# Refining a Nanobody Against Acylphosphatase

The nanobody covered a mostly helical surface of acylphosphatase, where glutamines offering hydrogen bonds lay among hydrophobic side chains, and extended onto an adjoining loop.

Target sequence: MKPTLELIAFGTVQGVGFRWATKQIADQLGLNGSVTNLADGSVKILAQGDHHKLDQLVQQIKTAPTSAAEVTDVSLRFIKHDEFKGFSVN

Starting nanobody sequence: QVQLVESGGGLVQAGGSLRLSCAASGFAVESANVHWYRQAPGKEREWVAAINKGGNKTHYADSVKGRFTISRDNAKNTVYLQMNSLKPEDTAVYYCNVIPPGSTPYNDGYWGQGTQVTVSS

Predicted structure:
């Protein structure tokens, strides 16, 4: 089990390229994890890696990773999760 | 090759103003979110401000809201940070940072070398 950032993004975040852009950012930062659309219209990101890189990811998400997206709020917490290999879009 | 070069730092009295520049090469500044960070001696690097790739959205840390303004000049491929009402606690090295679109994974985003801002009381 590893410390894992859980980030839930709210707003106009589905159908706007958000998950793919998140994967591209995470890969460029060397972060492992996943990004998933949730039934309530939000997007859940799980990320593992260096805490400075996790902060860069958070700031990229808060400032909208695509021009079509709008992030109105985020929820952040650390959870425990099995180790991810790579960063996947679910 | 992506490069970022910060400039415009210096020594200024409290209450004064400075404008920092982040000159970019290897990508168009409007194609990525551009962020300013700062790091004071003995402290962790902290996020300051961002301008998103859409160009119409700006974001600020609470500690600088109302005093700092981020802007972009696409023709000069440069992002600016206008800093007004400077305080001694704004003393830091200021860095710009970008994660431009690309096909090759990297372990880091791109950072400039930084520019020193010193605010004396």
């Amino acid at each position: 089990m590893k410390p894992t950032l859980e980030l839930i993004a709210f707003g106009t975040v589905q159908g706007v390229g958000f998950r793919w852009a998140t994967k591209q950012i995470a890969d460029q930062l060397g972060l492992n994890g996943s990004v998933t659309n949730l039934a309530d219209g939000s997007v859940k990101i799980l990320a593992q890696g260096d805490h400075h890189k996790l902060d860069q990811l958070v700031q990229q998400i808060k400032t909208a990773p695509t021009s079509a997206a709008e992030v109105t709020d985020v929820s952040l917490r650390f959870i425990k999760h099995d180790e991810f290999k790579g960063f996947s879009v679910n | 090759q992506v490069q970022l070069v910060e400039s415009g730092g210096g020594l200024v009295q409290a209450g004064g103003s400075l404008r920092l520049s982040c000159a970019a090469s290897g990508f168009a500044v409007e194609s990525a979110n551009v962020h300013w960070y700062r790091q004071a001696p003995g402290k962790e690097r902290e996020w300051v401000a961002a301008i998103n790739k859409g160009g119409n959205k700006t974001h600020y840390a609470d500690s600088v809201k109302g005093r700092f303004t981020i802007s972009r000049d696409n023709a000069k491929n440069t992002v600016y940070l206008q800093m007004n009402s400077l305080k001694p606690e704004d003393t830091a090295v200021y860095y710009c940072n970008v994660i431009p679109p690309g096909s090759t994974p990297y372990n880091d985003g791109y950072w400039g070398q930084g520019t020193q801002v010193t605010v004396s009381s």

Every structure and every effect on binding described here was computed by a predictive model, not measured. Residues are numbered sequentially along each chain, not by an antibody scheme.

At the start, Ile99 in the binder's CDR3 rested against target Gln28, Leu29 and Gln60, while binder Asn97 hydrogen-bonded to target Gln56. CDR1 and CDR2 gathered around target Thr63. Each step mutated the best design so far, called the baseline, and was compared with it.

## 1. Positions 57 and 99

The binder was altered with glycine in place of Lys57 and leucine in place of Ile99. Its predicted grip loosened, and the baseline stood.

Lys57, in CDR2, had formed a salt bridge with target Glu70, which glycine cannot make. Leucine kept position 99 hydrophobic but moved its branch point. The variant could not be placed reliably on the target, and either mutation could have been responsible.

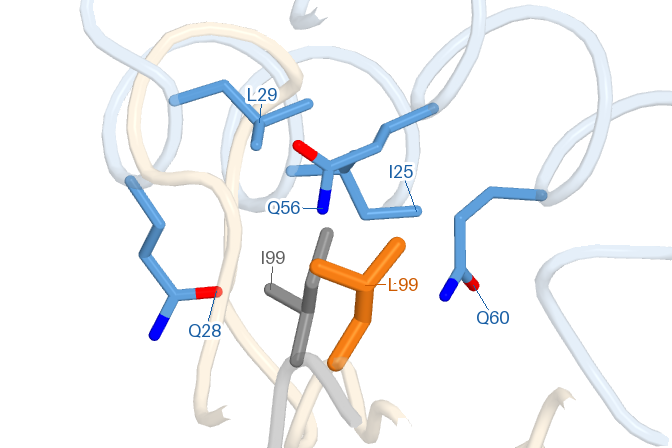
Leucine in place of Ile99, overlaid on the earlier pose, with the old side chain gray, the new one orange and target residues, including Gln28, Leu29 and Gln60, blue. Each close-up shows one of several predicted models, with close polar atoms joined by dashes; the text counts only contacts that most of the models share.

## 2. Positions 53 and 99

Glutamate in place of Lys53 and phenylalanine in place of Ile99 in the binder weakened predicted binding, and neither was kept.

The first mutation reversed a CDR2 charge that had lain against target Thr66. The second put a bulky ring where isoleucine had fitted beside target Leu29. No dependable pose emerged to show what either new side chain did.

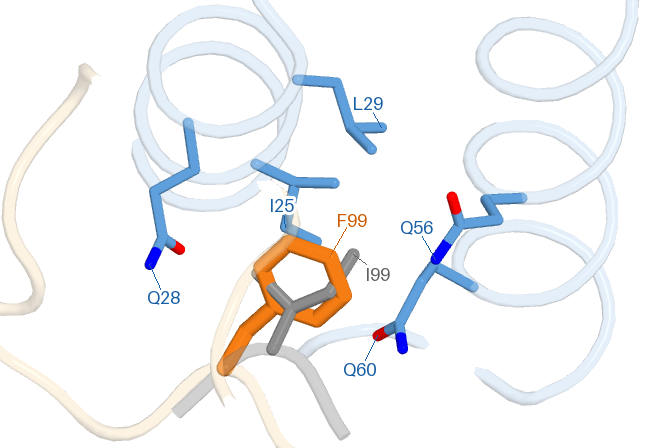
Phenylalanine in place of Ile99, near target Gln28, Leu29 and Gln60.

## 3. Positions 53, 100 and 109

Given glutamate in place of Lys53, leucine in place of Pro100 and glutamine in place of Gly109, the model expected diminished binding. The starting design remained the baseline.

In CDR3, the backbone of Pro100 had hydrogen-bonded to target Gln28, and Gly109 had grazed target Leu29 and Gln56. Replacing proline and glycine changes the shapes a loop can adopt, but the uncertain pose left the cause open.

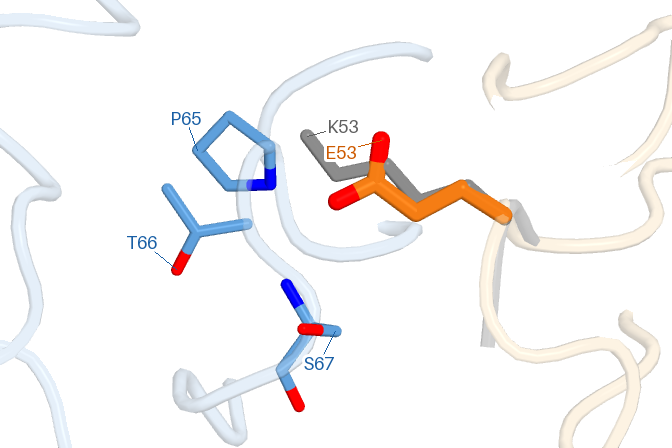
Glutamate in place of Lys53, overlaid on the earlier pose near target Pro65, Thr66 and Ser67.

## 4. Positions 57, 99, 107 and 108

For the variant with arginine in place of Lys57, phenylalanine in place of Ile99, glycine in place of Asn107 and asparagine in place of Asp108, expected binding was weaker than the baseline's. It was set aside.

Arginine preserved the positive charge facing target Glu70, whereas asparagine removed the negative charge that had paired with target Lys53. Glycine may have loosened a backbone previously bonded to target Gln28. The new contacts could not be established.

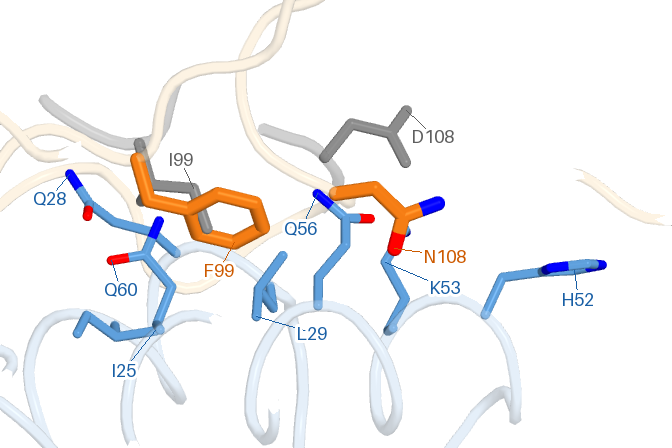
Phenylalanine in place of Ile99 and asparagine in place of Asp108, overlaid on the earlier pose near target Leu29 and Lys53.

## 5. Positions 108 and 109

With threonine in place of Asp108 and glutamine in place of Gly109, the target was predicted to be bound worse, so the baseline held.

These neighboring CDR3 mutations removed the salt-bridge partner of target Lys53 and added bulk near target Gln56. Without a trustworthy pose, neither could be singled out.

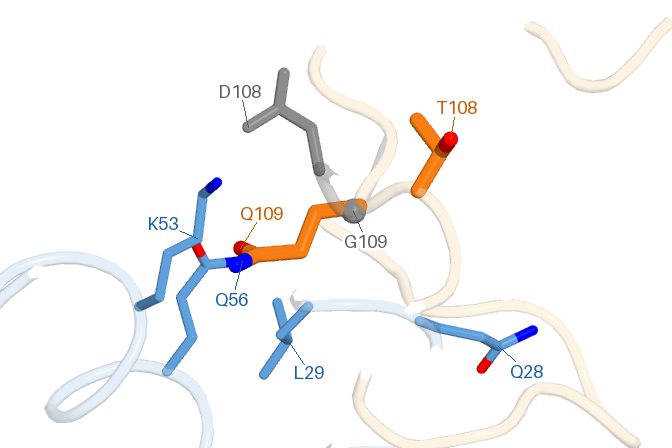
Threonine in place of Asp108 and glutamine in place of Gly109, overlaid on the earlier pose near target Lys53 and Gln56.

## 6. Positions 53, 99 and 109

In this model, glutamate in place of Lys53, phenylalanine in place of Ile99 and glutamine in place of Gly109 appeared to leave the nanobody worse at binding. None was carried forward.

The combination reversed a charge beside target Thr66 and enlarged two residues near target Leu29. Its placement was too uncertain for contacts to explain the loss.

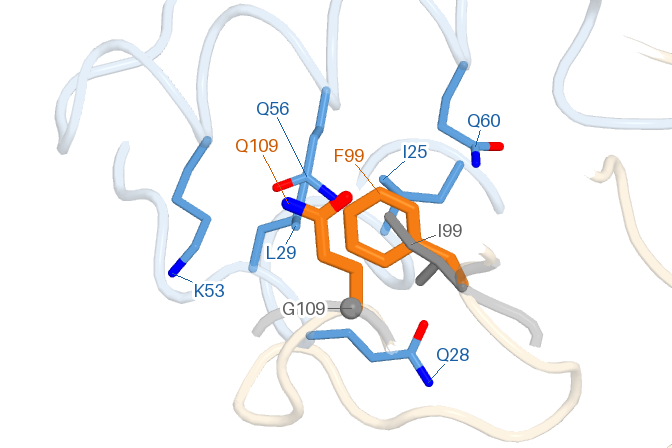
Phenylalanine in place of Ile99 and glutamine in place of Gly109, overlaid on the earlier pose near target Leu29 and Gln56.

## 7. Positions 28, 53 and 101

The binder received threonine in place of Ala28, glutamate in place of Lys53 and leucine in place of Pro101. Its predicted grip tightened, and this became the baseline.

In CDR3, Pro101 had only brushed target Gln28, but Leu101 packed against target Trp20 and Ile25, and binder Ile99 now reached that isoleucine too. Position 53 shifted from target Thr66 to Ser67, while position 28, in CDR1, made no stable contact before or after. Burying hydrophobic surface was a plausible source of the gain, though no mutation was isolated.

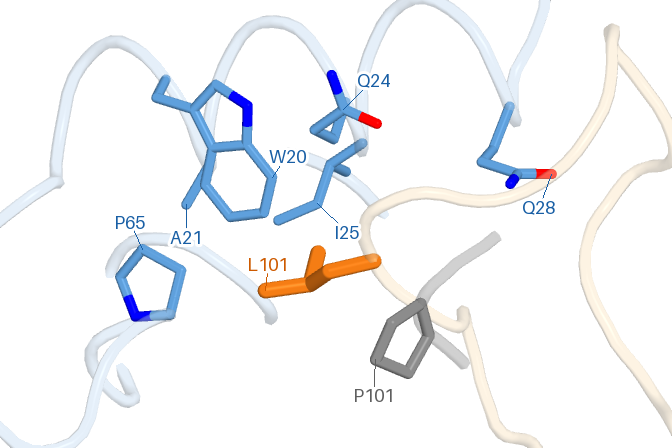
Leucine in place of Pro101, near target Trp20, Ala21 and Ile25.

## 8. Position 99

Phenylalanine in place of Ile99, alone this time, weakened modelled binding, and isoleucine stayed.

The ring touched the same target residues as before: Ile25, Gln28, Leu29 and Gln60. However, binder Asn97 lost its hydrogen bond to target Gln56, suggesting that in this version of the loop the extra bulk disturbed a neighbor without finding a new partner.

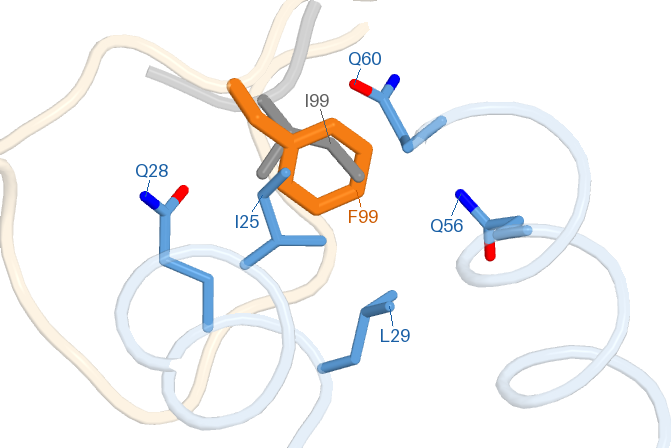
Phenylalanine in place of Ile99, near target Ile25, Leu29 and Gln56.

## 9. Position 101

Given lysine in place of Leu101, the model expected greatly diminished binding. Leucine was retained.

The variant had no reliable pose. Leucine had covered target Trp20 and Ile25, and burying a charged amine against such nonpolar surface is costly, a likely reason for the drop.

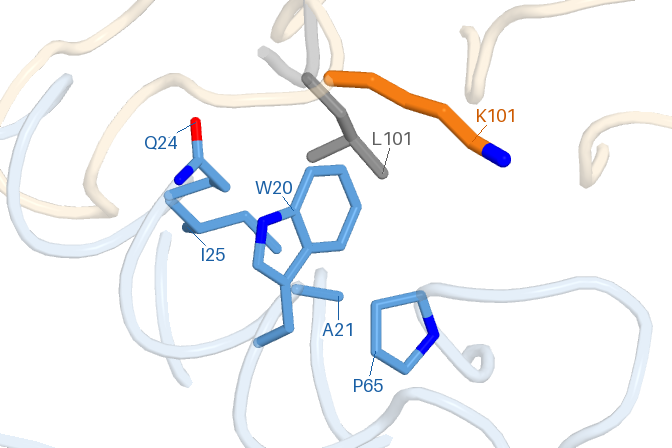
Lysine in place of Leu101, overlaid on the earlier pose near target Trp20 and Ile25.

## 10. Position 101

For the variant with histidine in place of Leu101, expected binding was far weaker than the baseline's, and leucine again stayed.

The model could not settle on a placement. Histidine is usually uncharged, but it is flat and polar. Together with the lysine result, this suggested that target Trp20 and Ile25 favored a nonpolar partner of suitable shape.

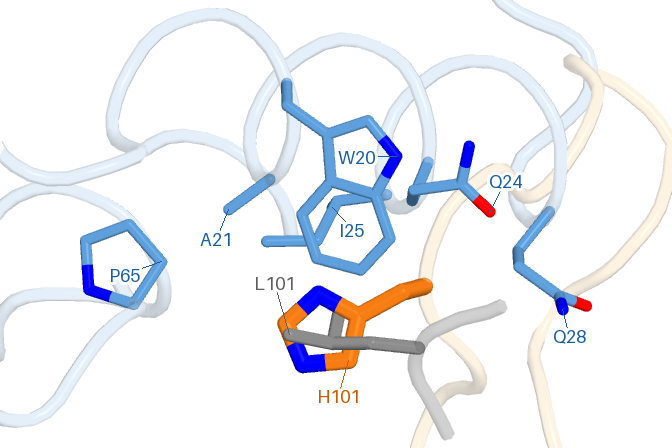
Histidine in place of Leu101, overlaid on the earlier pose near target Trp20 and Ile25.

## 11. Positions 100, 102, 103 and 107

With glutamine in place of Pro100, tyrosine in place of Gly102, alanine in place of Ser103 and arginine in place of Asn107, the target was predicted to be bound far worse. All were discarded.

Pro100 had bonded to target Gln28 through its backbone, while the other CDR3 residues had skimmed target Trp20, Gln24 or Gln28. Larger side chains may have crowded the helix, but no credible pose was available to confirm this.

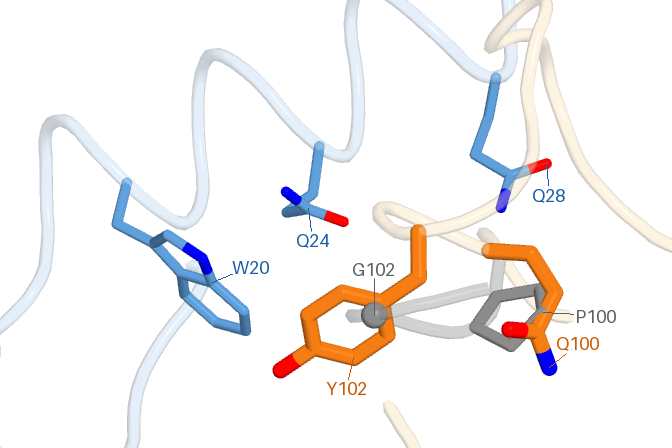
Tyrosine in place of Gly102 and glutamine in place of Pro100, overlaid on the earlier pose near target Trp20, Gln24 and Gln28.

## 12. Positions 104 and 109

In this model, glycine in place of Thr104 and glutamine in place of Gly109 appeared to make the nanobody better at binding. Both joined the baseline.

Gln109, whose amide can donate and accept hydrogen bonds, bonded to target Gln56. Position 104 gave up a faint contact with target Gln28, and binder Asp108 lost its salt bridge to target Lys53. The new bond may have outweighed these losses, although Gln109 had also appeared in unsuccessful combinations, and glycine's flexibility could have contributed.

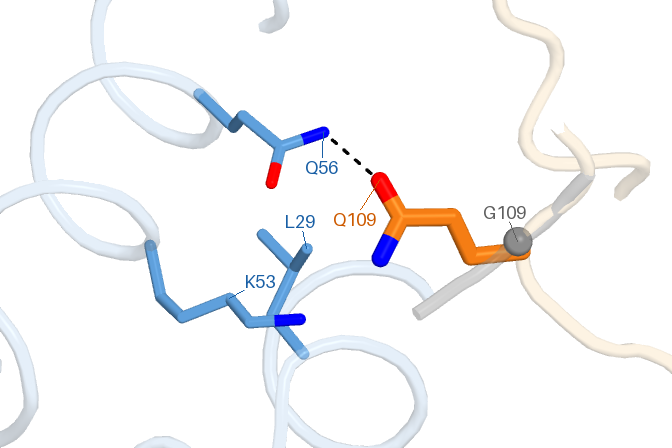
Glutamine in place of Gly109, near target Leu29, Lys53 and Gln56.

## 13. Position 99

The updated binder was altered with phenylalanine in place of Ile99. Its predicted grip loosened, and the mutation was dropped.

As in step 8, the ring kept isoleucine's packing partners while the bond from binder Asn97 to target Gln56 disappeared. The changes at 104 and 109 apparently had not made room for it.

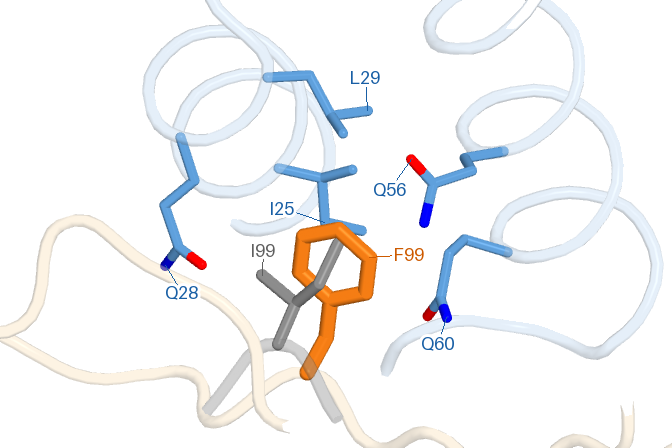
Phenylalanine in place of Ile99, near target Leu29, Gln56 and Gln60.

## 14. Position 108

Threonine in place of Asp108 in the binder strengthened predicted binding and was carried forward.

Aspartate, already without its salt bridge, had made a backbone hydrogen bond to target Gln28. Threonine kept this and added backbone-to-backbone bonding with the same residue. Nearby, binder Gly104 bonded to target Gln28, and binder Tyr106 and Asn107 engaged target Asp27, though binder Asn33 lost its bond to target Ala64. The neutral, branched side chain probably helped CDR3 lie along the helix.

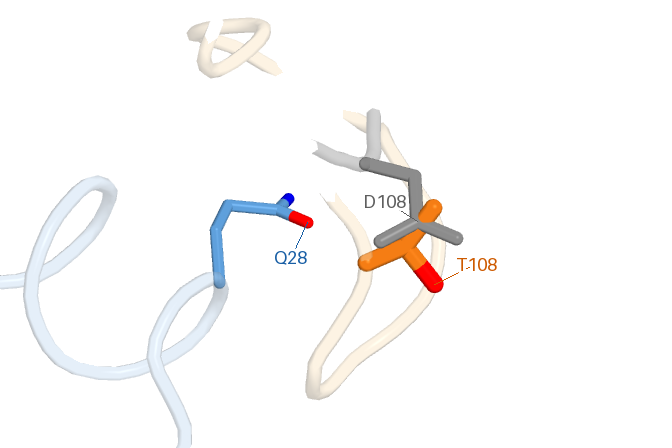
Threonine in place of Asp108, near target Gln28.

## 15. Positions 50, 57, 59 and 105

Given threonine in place of Ala50, asparagine in place of Lys57, tyrosine in place of His59 and asparagine in place of Pro105, the model expected sharply diminished binding. The baseline was unchanged.

Ala50 and His59, in CDR2, had both pressed against target Thr63, whereas Lys57 and Pro105 had made only glancing contacts. Enlarging both packing residues may have crowded that threonine, but the variant's pose was unresolved.

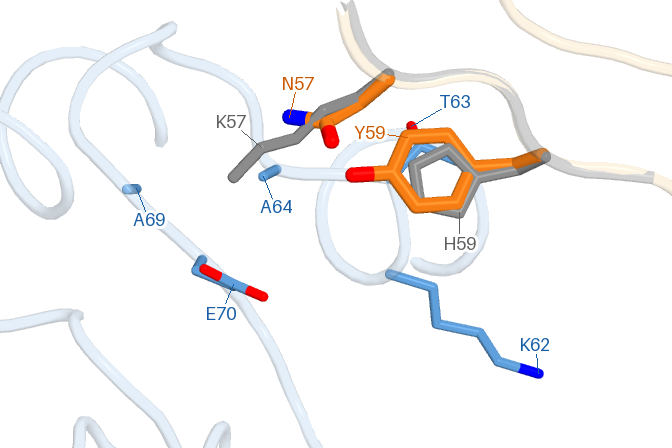
Tyrosine in place of His59 and asparagine in place of Lys57, overlaid on the earlier pose near target Thr63 and Glu70.

## 16. Position 99

For the variant with phenylalanine in place of Ile99, expected binding was weaker than the baseline's, so isoleucine remained.

The ring added contact with target Ile25, binder Leu101 reached target Ala21, and binder Asn33 regained its bond to target Ala64. Against that, binder Asn97, Gly104 and Asn107 lost hydrogen bonds to target Gln56, Gln28 and Asp27, respectively. The gains seemingly did not repay the disturbance to CDR3.

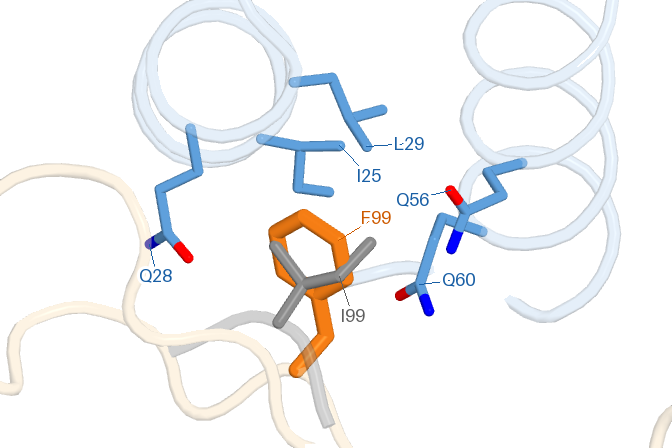
Phenylalanine in place of Ile99, near target Ile25, Gln28 and Gln56.

## 17. Positions 32, 55, 99 and 100

With valine in place of Ala32, serine in place of Gly55, phenylalanine in place of Ile99 and leucine in place of Pro100, the target was predicted to be bound far better. All four entered the baseline.

Phe99 added target Ile25 to its position's partners, and the Leu100 backbone hydrogen-bonded to target Gln28, which proline had by then only grazed. Val32 in CDR1 and Ser55 in CDR2 made no lasting contact, yet binder Asn33 bonded to the backbone of target Ala64, and binder Asn52 to those of target Thr63 and Ala64. Binder Trp47, Gly104 and Tyr106 lost contacts with target Thr63, Gln28 and Asp27, respectively.

Removing the rigid proline may have let the loop accommodate the ring, but the mutations in CDR1 and CDR2 could also have helped indirectly.

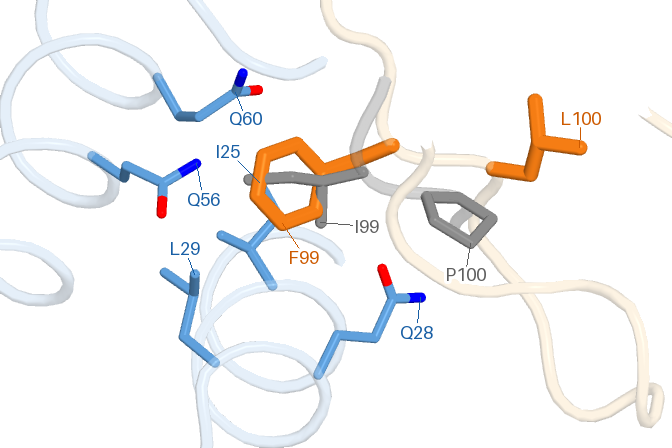
Phenylalanine in place of Ile99 and leucine in place of Pro100, near target Ile25, Gln28 and Leu29.

## 18. Positions 35, 99 and 109

In this model, serine in place of His35, glutamine in place of Phe99 and histidine in place of Gln109 appeared to leave the nanobody far worse at binding. None was kept.

His35, in CDR1, had bonded to target Gln60 and packed against target Thr63, and serine was probably too short to do so. Glutamine brought polarity to target Ile25 and Leu29, while histidine replaced a partner of target Gln56. No firm pose emerged, and these effects could not be separated.

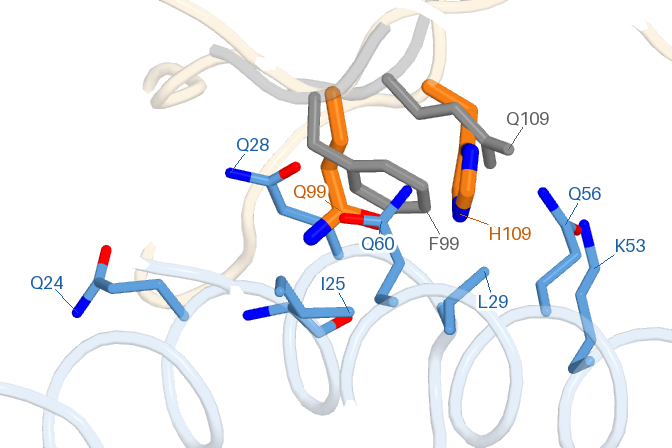
Glutamine in place of Phe99 and histidine in place of Gln109, overlaid on the earlier pose near target Leu29 and Gln56.

## 19. Positions 101 and 107

The binder received tyrosine in place of Leu101 and aspartate in place of Asn107. Its predicted grip loosened greatly, and the baseline stood.

Leu101 had nestled against target Trp20, Ala21 and Ile25, and the Asn107 backbone had bonded to target Gln28. Tyrosine's size and hydroxyl may have suited that patch poorly, though the pose was doubtful and the new charge at 107 could also have mattered.

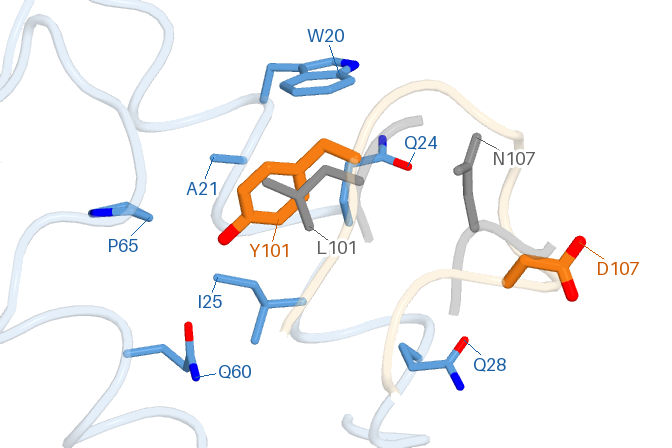
Tyrosine in place of Leu101 and aspartate in place of Asn107, near target Trp20, Ile25 and Gln28.

## What this target wants from a binder

The best design came from step 17. It had a confidently modelled interface and was predicted to bind far better than the start.

Final nanobody sequence: QVQLVESGGGLVQAGGSLRLSCAASGFTVESVNVHWYRQAPGKEREWVAAINEGSNKTHYADSVKGRFTISRDNAKNTVYLQMNSLKPEDTAVYYCNVFLLGSGPYNTQYWGQGTQVTVSS

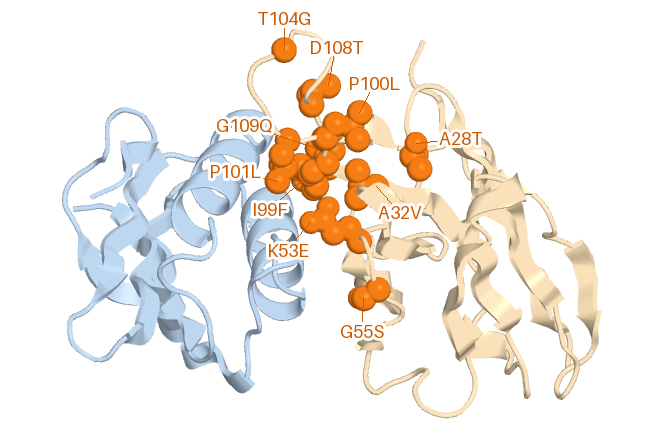
The whole final complex, with the target pale blue, the binder pale orange and side chains that differ from the start as orange spheres.

The predictions favored a hydrophobic center in CDR3: leucine at 101 against target Trp20, Ala21 and Ile25, and a nonpolar residue at 99 against target Ile25, Gln28, Leu29 and Gln60. Phenylalanine at 99 lost whenever tried alone and won only alongside Val32, Ser55 and Leu100.

Around that center, they favored hydrogen bonds, with the CDR3 backbone meeting target Gln28, neutral threonine at 108, and glutamine at 109 facing target Gln56. In the best design, binder Asn33, Asn52 and Glu53 bonded to the target backbone between Thr63 and Ser67, binder His35 held target Gln60, and binder Lys57 paired with target Glu70.

The predictions argued most directly against charged or polar residues at 101. Less certainly, because the mutations came in groups, they disfavored a polar residue at 99, a shortened side chain at 35, and extra bulk at 102 or at 50 and 59 beside target Thr63.